# Designing a nanobody against a polysaccharide deacetylase

Target, a polysaccharide deacetylase from Candidatus Kaiserbacteria (possibly one domain of it): MNSKGNYPNPKNSIKMIGSGKPAHLFGGKIPVTFGATYGFRAYTDSQSLSSGEVGFYIDEYDQGGNWISGKWLGGFTNKNVIDKAYAFTPTLESVKSIALQVYMTASSRGHVFIDNIEFFSR

Starting nanobody, numbered sequentially like the target: EVQLVESGGGLVQAGGSLRLFCAASGFTVSDYRVAWLRQAPGKRREWVALINWDGSTNYADSVKDRFTISRDNAKNTVSLQMNSLKPEDTAIYFCARADRHHYDLWGQGTQVTVSS

Predicted structure:
Amino acid sequence: MNSKGNYPNPKNSIKMIGSGKPAHLFGGKIPVTFGATYGFRAYTDSQSLSSGEVGFYIDEYDQGGNWISGKWLGGFTNKNVIDKAYAFTPTLESVKSIALQVYMTASSRGHVFIDNIEFFSR
Amino acid sequence: EVQLVESGGGLVQAGGSLRLFCAASGFTVSDYRVAWLRQAPGKRREWVALINWDGSTNYADSVKDRFTISRDNAKNTVSLQMNSLKPEDTAIYFCARADRHHYDLWGQGTQVTVSS
């Protein structure tokens, strides 16, 4: 079973611009069950990234909505256009929701487009 | 120059309090996750508390309800208020900046010693 998360409009590009400090785009919280594996898919265009890295965290939250951790899923340091899926399994029983974060490192210069973000559950 | 400098450590009796400070230069603390970690003699460095970009916080179970991490954006500092101190809190305390998935900048640490 697949379900779509509460993320930016999937038909519009997200543009992440390097500025000499980290950049963030925070998605909405999605309820999760410990032991289940979740995924997301995104189209990423890093052809104008001249340095640094853009990639994805999963932020984990407890029952009260308190932040527990941010887990790095991976990113792009080179010029590419790729459609990629990522997998995530909550790391503790106390994790009751997760959210995707698009993260651009402080060292990043240029820009990256991210498009067609879809979130999946089993 | 990009750096973190800890201060405020010292000797305190059990049940007492200390406030640690982490001063950042060369970057803005609110752009990063910033954490306190500690290392007791003969033990691995362990995470203590973290403050996120939006000011949300999280704590290790062993310090929850006794320690408070906070951030002063005007002074560009992160602090750790430590109450009800126990001898097992004795350690070198480090502040660290996270970028991406790991800590990429560390202070030199400040010693906290809690006597019984």
């Amino acid at each position: 079973m697949n379900s779509k998360g509460n993320y930016p409009n999937p038909k519009n590009s997200i543009k992440m611009i390097g500025s000499g400090k980290p950049a963030h785009l925070f998605g909405g919280k999605i309820p999760v069950t410990f032991g289940a594996t979740y995924g997301f898919r995104a189209y990423t265009d890093s052809q104008s990234l001249s340095s640094g890295e853009v990639g994805f965290y999963i932020d984990e939250y407890d029952q009260g909505g308190n932040w527990i951790s941010g887990k790095w899923l991976g990113g792009f340091t080179n010029k590419n256009v790729i459609d990629k899926a990522y997998a995530f399994t909550p790391t503790l029983e106390s994790v009751k929701s997760i959210a995707l974060q698009v993260y651009m490192t402080a060292s990043s210069r240029g820009h990256v487009f991210i498009d067609n973000i879809e979130f999946f559950s089993r | 120059e990009v750096q973190l400098v800890e201060s405020g450590g010292g000797l305190v009796q059990a049940g007492g309090s200390l406030r640690l400070f982490c001063a950042a230069s060369g970057f803005t603390v609110s752009d990063y996750r910033v954490a306190w970690l500690r290392q007791a003699p003969g033990k691995r460095r362990e995470w203590v508390a973290l403050i996120n970009w939006d000011g949300s916080t999280n704590y290790a179970d062993s310090v929850k309800d006794r320690f408070t991490i906070s951030r002063d954006n005007a002074k560009n500092t992160v602090s750790l208020q430590m109450n009800s101190l126990k001898p097992e809190d004795t350690a070198i305390y480090f502040c660290a900046r996270a970028d991406r998935h790991h800590y990429d900048l560390w202070g030199q640490g400040t010693q906290v010693t809690v006597s019984s």

All structures and outcomes here are computed predictions, not measurements.

## Round 1

Problem: How does the nanobody fare with phenylalanine in place of both Tyr32 (CDR1) and Leu50 (CDR2)?

Solution: By the model, it is far less likely to bind. The original residues rest on the target's Pro22 and Trp67, respectively, but the variant finds no reliable pose. Either change could be responsible.

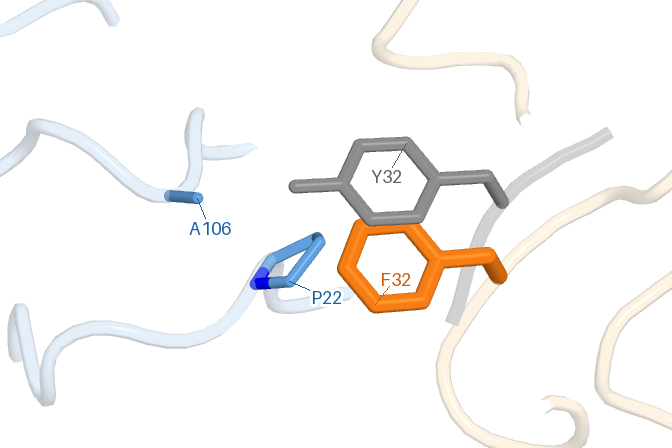
Phenylalanine in place of Tyr32 near Pro22 and Ala106, with the old side chain gray, the new orange and target residues blue. Throughout, dashed lines are the polar contacts of just the one model drawn; only those that persist from model to model count as bonds in the text.

## Round 2

Problem: What about tryptophan in place of Asp31 (CDR1), with proline in place of Leu50?

Solution: Predicted binding becomes more likely, making this the current lead. Asp31 touches only the target's Pro22, while tryptophan also reaches Lys21. Proline keeps the contact with target Trp67, and the binder's Arg33 loses its salt bridge to target Asp59. The broad ring may help, though the changes are not separated here.

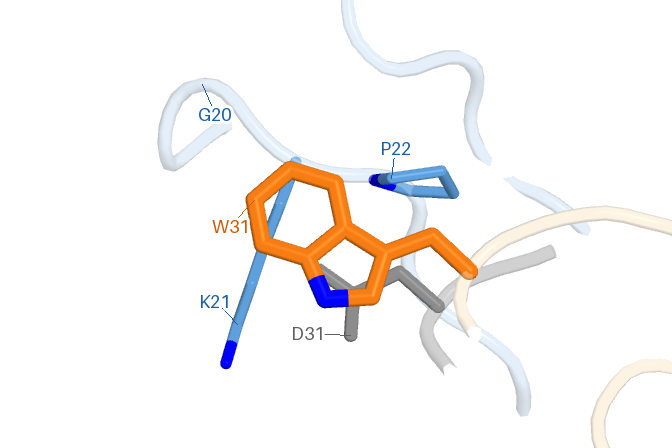
Tryptophan in place of Asp31, beside target Gly20, Lys21 and Pro22.

## Round 3

Problem: What happens with leucine in place of Asn58 in CDR2?

Solution: The modelled chance of binding falls sharply, and no dependable pose emerges. Asn58 lies against the target's Trp67 and Ile68 and hydrogen-bonds to the Ile68 backbone. Leucine is similar in size but nonpolar, so losing that bond is a plausible cause.

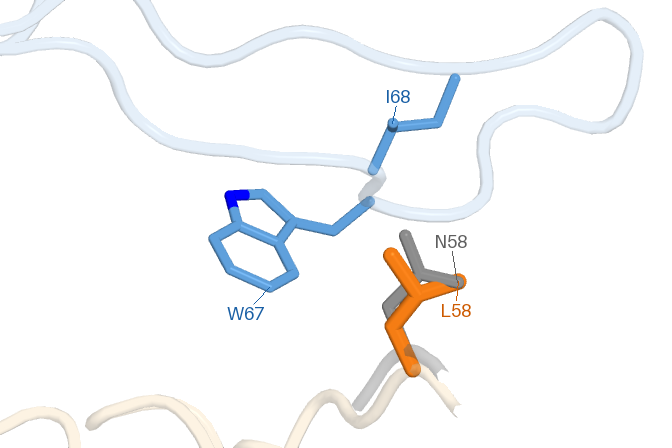
Leucine in place of Asn58, near target Trp67 and Ile68.

## Round 4

Problem: Does isoleucine in place of Arg100 in CDR3 matter?

Solution: Binding is about as likely in the model, so the current lead stays. Isoleucine gives up arginine's salt bridge to target Glu53 and its contact with Tyr103, but touches Glu53, Trp72 and Thr105 and keeps the backbone hydrogen bond to target Tyr57. The binder's Asp99 also stops packing against Tyr103. The salt bridge appears dispensable.

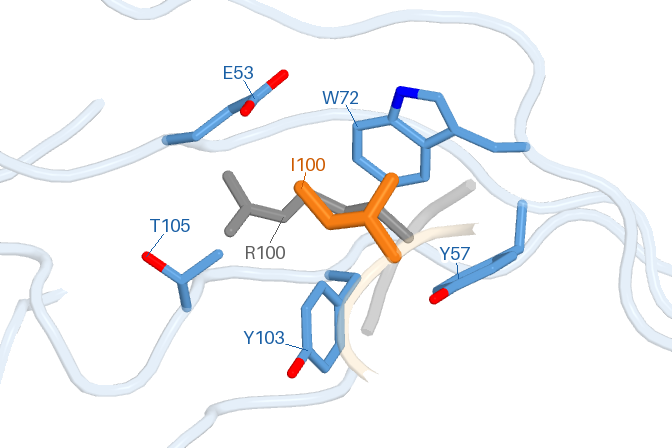
Isoleucine in place of Arg100, among target Glu53, Tyr57, Trp72, Tyr103 and Thr105.

## Round 5

Problem: What follows from aspartate in place of Arg33 (CDR1) and isoleucine in place of Asn58?

Solution: This pair is much less likely to bind, by the model. Both original residues lean on target Trp67, and the variant has no convincing pose. Isoleucine cannot supply asparagine's hydrogen bond, and aspartate might repel target Asp59, but their effects cannot be separated.

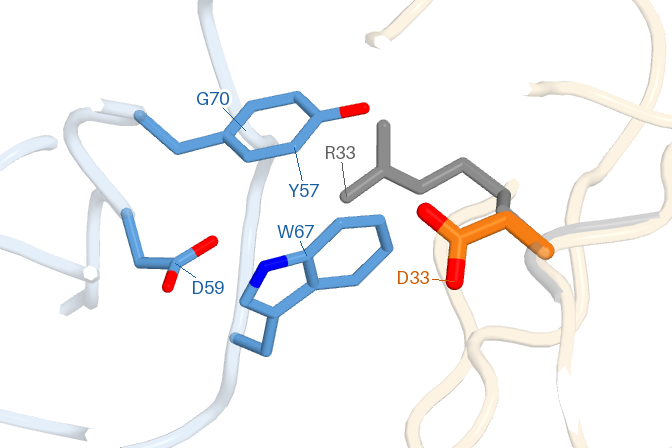
Aspartate in place of Arg33, laid onto the earlier pose near target Tyr57, Asp59, Trp67 and Gly70.

## Round 6

Problem: Suppose we put leucine in place of Pro50 and glycine in place of Arg100?

Solution: The model finds binding more likely, and both changes enter the current lead. Leucine, like proline, meets target Trp67. Glycine sheds arginine's side-chain contacts but retains the backbone bond to target Tyr57.

Elsewhere, the binder's Tyr32 gains target Ala106, its Asp99 trades packing on Tyr103 for Thr105, and its Trp53 trades Tyr57 and Gln101 for Tyr103. Glycine may let the loop resettle, though leucine could also contribute.

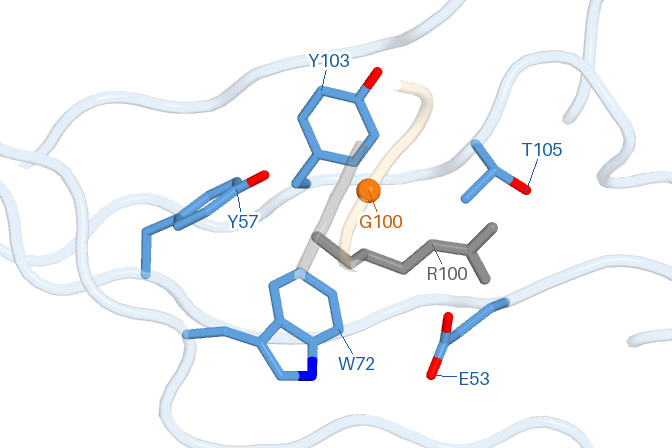
Glycine in place of Arg100, among target Glu53, Tyr57, Trp72, Tyr103 and Thr105.

## Round 7

Problem: How does leucine in place of Thr57 in CDR2 perform?

Solution: It raises the predicted likelihood of binding and joins the current lead. Both residues only graze target Trp67, so the contacts do not explain the gain.

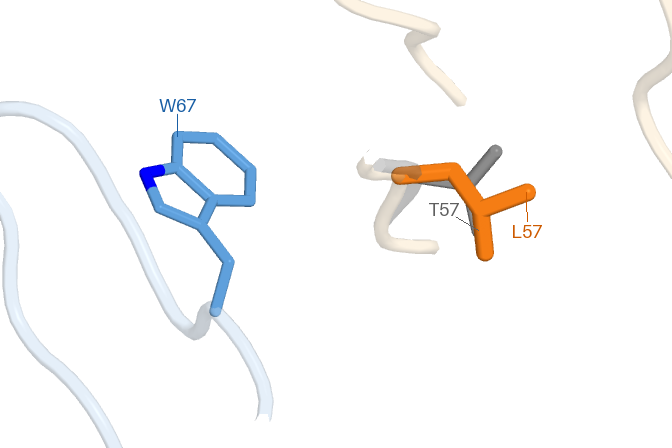
Leucine in place of Thr57, near target Trp67.

## Round 8

Problem: And leucine in place of Trp31 in CDR1?

Solution: Binding becomes far less likely in the model. Tryptophan spans the target's Lys21 and Pro22, whereas leucine reaches only Lys21. Aromatic rings stack well on proline, which suggests that greasiness alone is insufficient here.

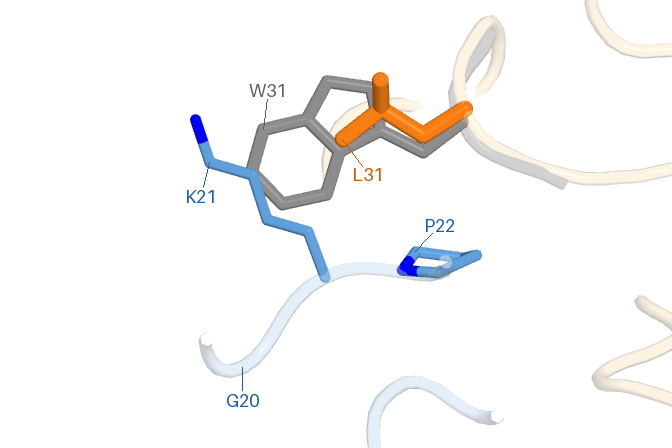
Leucine in place of Trp31, beside target Gly20, Lys21 and Pro22.

## Round 9

Problem: What comes of glutamine in place of Leu57 and aspartate in place of Asn58, both in CDR2?

Solution: The computed prospects of binding drop steeply. Glutamine, like leucine, just brushes target Trp67. Aspartate scarcely reaches Trp67 or Ile68 and loses the bond to the Ile68 backbone, perhaps because it lacks asparagine's hydrogen-bond donor. Removing Leu57 may cost something too.

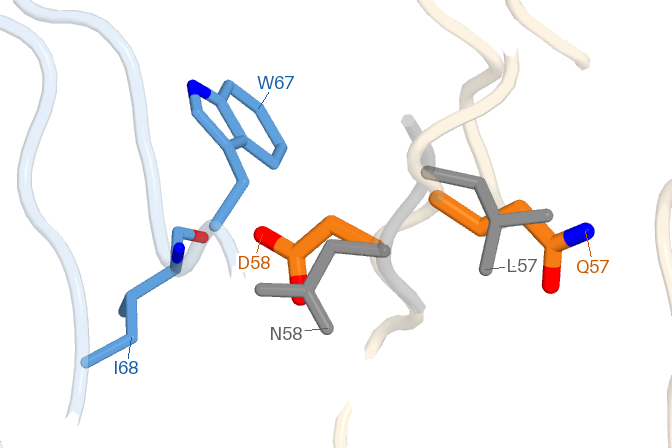
Glutamine in place of Leu57 and aspartate in place of Asn58, near target Trp67 and Ile68.

## Round 10

Problem: What does tyrosine in place of Asn52 in CDR2 do?

Solution: It leaves the design much less likely to bind, by the model. Asn52 sits against target Trp67, and with tyrosine no trustworthy pose appears. The larger ring may not fit.

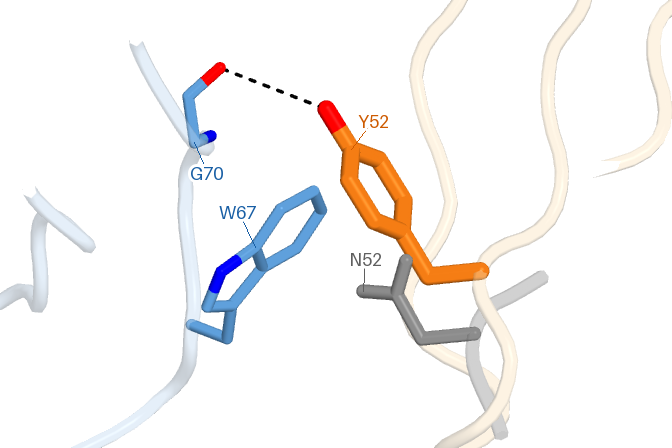
Tyrosine in place of Asn52, near target Trp67 and Gly70.

## Round 11

Problem: How does CDR3 respond to leucine in place of Asp99 and tryptophan in place of His101?

Solution: Predicted binding is far less likely, with no reliable pose. Asp99 hydrogen-bonds to target Tyr103 and the Ala106 backbone, and touches Thr105 and Ala106. His101 lies against target Trp72 and hydrogen-bonds to it. Lost polar bonds or added bulk could be responsible.

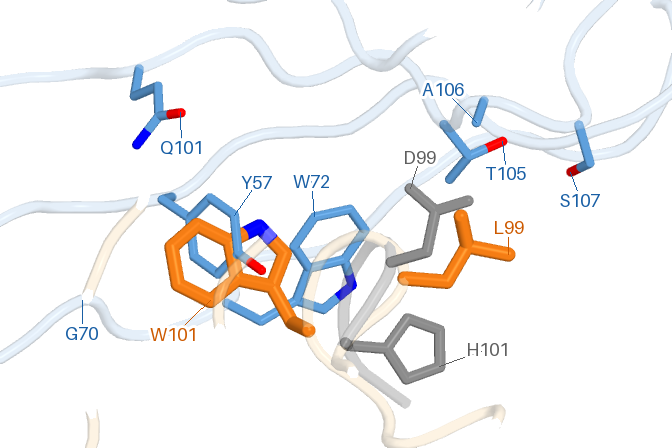
Leucine in place of Asp99 and tryptophan in place of His101, laid onto the earlier pose near target Trp72, Thr105 and Ala106.

## Round 12

Problem: What about phenylalanine in place of Tyr32, with glutamine in place of His102 (CDR3)?

Solution: The modelled likelihood of binding is essentially unchanged, and neither change is kept. Phenylalanine preserves the contacts with target Pro22 and Ala106, neither residue at 102 steadily touches the target, and the binder's Gly100 adds a backbone bond to Tyr103. The tyrosine hydroxyl seems unnecessary, pointing tentatively to Phe50 as the trouble in round 1.

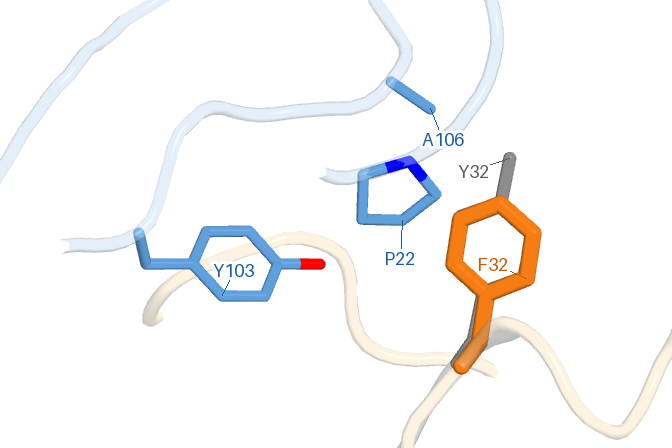
Phenylalanine in place of Tyr32, near target Pro22, Tyr103 and Ala106.

## Round 13

Problem: What happens with glycine in place of Asp99?

Solution: The model rates binding far less likely and settles on no clear pose. Glycine has no side chain to reach target Tyr103 or Ala106, so aspartate's hydrogen bonds probably matter, although added flexibility could also hurt.

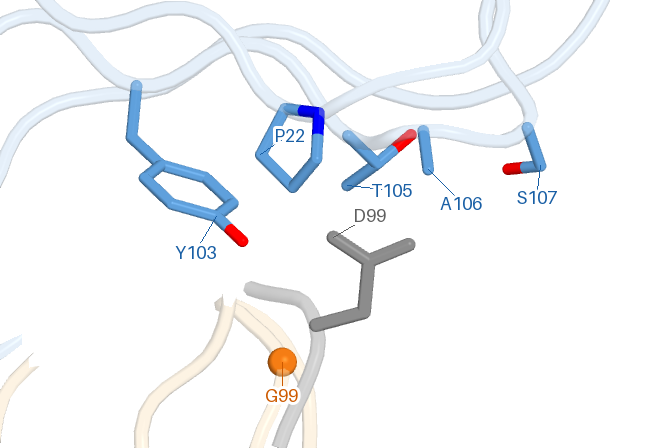
Glycine in place of Asp99, laid onto the earlier pose near target Tyr103, Thr105 and Ala106.

## Round 14

Problem: Suppose we try isoleucine in place of Tyr32 and methionine in place of Asn58?

Solution: Binding is much less likely by prediction, and the pose becomes uncertain. Isoleucine removes the ring lying on target Pro22 and Ala106, while methionine cannot reproduce asparagine's bond to Ile68. The latter could suffice, given round 3, so isoleucine's own effect remains unknown.

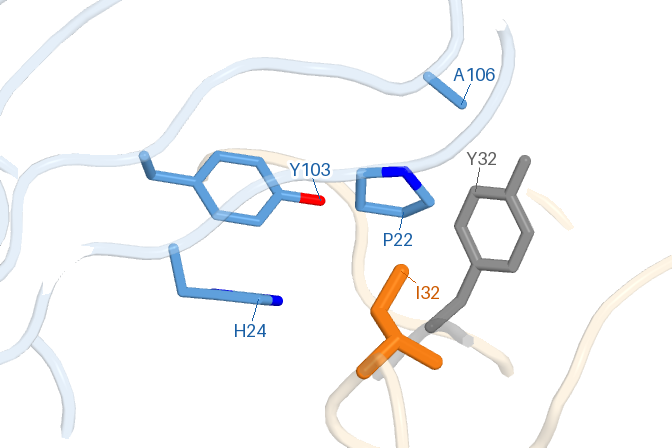
Isoleucine in place of Tyr32, near target Pro22, His24, Tyr103 and Ala106.

## Round 15

Problem: How does glutamine in place of Asp99 fare?

Solution: The predicted chance of binding plunges, leaving no dependable pose. Glutamine can hydrogen-bond, but it is longer and uncharged. The site at target Tyr103 and Ala106 may need aspartate's reach, its charge or both.

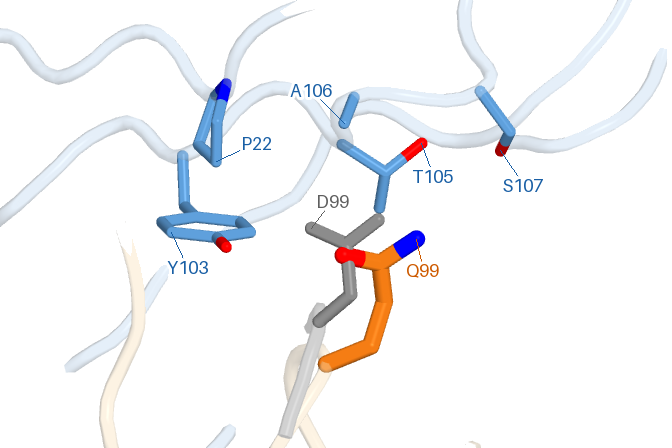
Glutamine in place of Asp99, laid onto the earlier pose near target Tyr103, Thr105 and Ala106.

## Round 16

Problem: What follows from valine in place of Ser56 (CDR2) and asparagine in place of Asp99?

Solution: This design is far less likely to bind, by the model, and lacks a convincing pose. Asparagine matches aspartate's size but swaps an acceptor for a donor, possibly disrupting the bonds to target Tyr103 and Ala106. Valine might instead crowd target Trp67, which Ser56 touches.

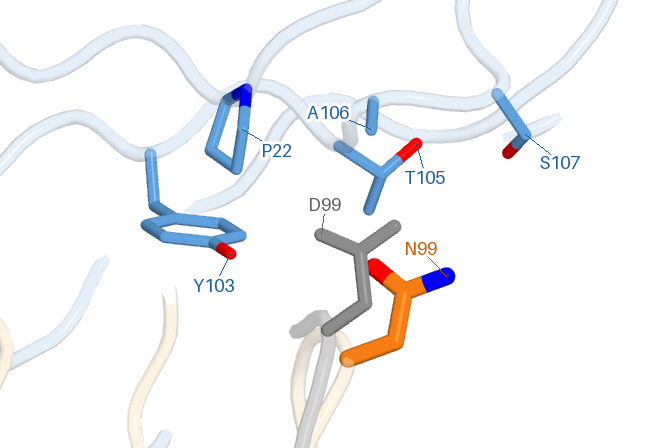
Asparagine in place of Asp99, laid onto the earlier pose near target Tyr103, Thr105 and Ala106.

## What this target wants

The best design comes from round 7: EVQLVESGGGLVQAGGSLRLFCAASGFTVSWYRVAWLRQAPGKRREWVALINWDGSLNYADSVKDRFTISRDNAKNTVSLQMNSLKPEDTAIYFCARADGHHYDLWGQGTQVTVSS

It differs from the start by Trp31, Leu57 and Gly100. The model finds it far more likely to bind, with moderate confidence in the interface.

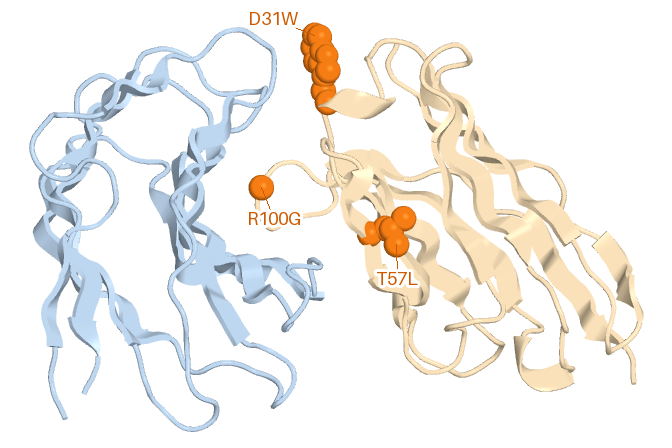
The final complex, with the target pale blue, the binder pale orange and side chains differing from the start as orange spheres.

The predictions favor aromatic rings at binder positions 31 and 32, over target Lys21, Pro22 and Ala106. The binder's Arg33, Leu50, Asn52, Ser56 and Asn58 gather around target Trp67, with Asn58 bonding to the Ile68 backbone. Leu57 is preferred to threonine for unclear reasons. Binder Trp53, never varied, covers target His24, Phe26 and Tyr103.

In CDR3, they favor Asp99 for its bonds to target Tyr103 and Ala106. The binder's His101 engages target Trp72, while position 100 bonds through its backbone and appears to need no side chain.

They argue against replacing Asn58 or Asp99, shrinking Trp31 to leucine, or putting a bulky ring at 52 and possibly 50.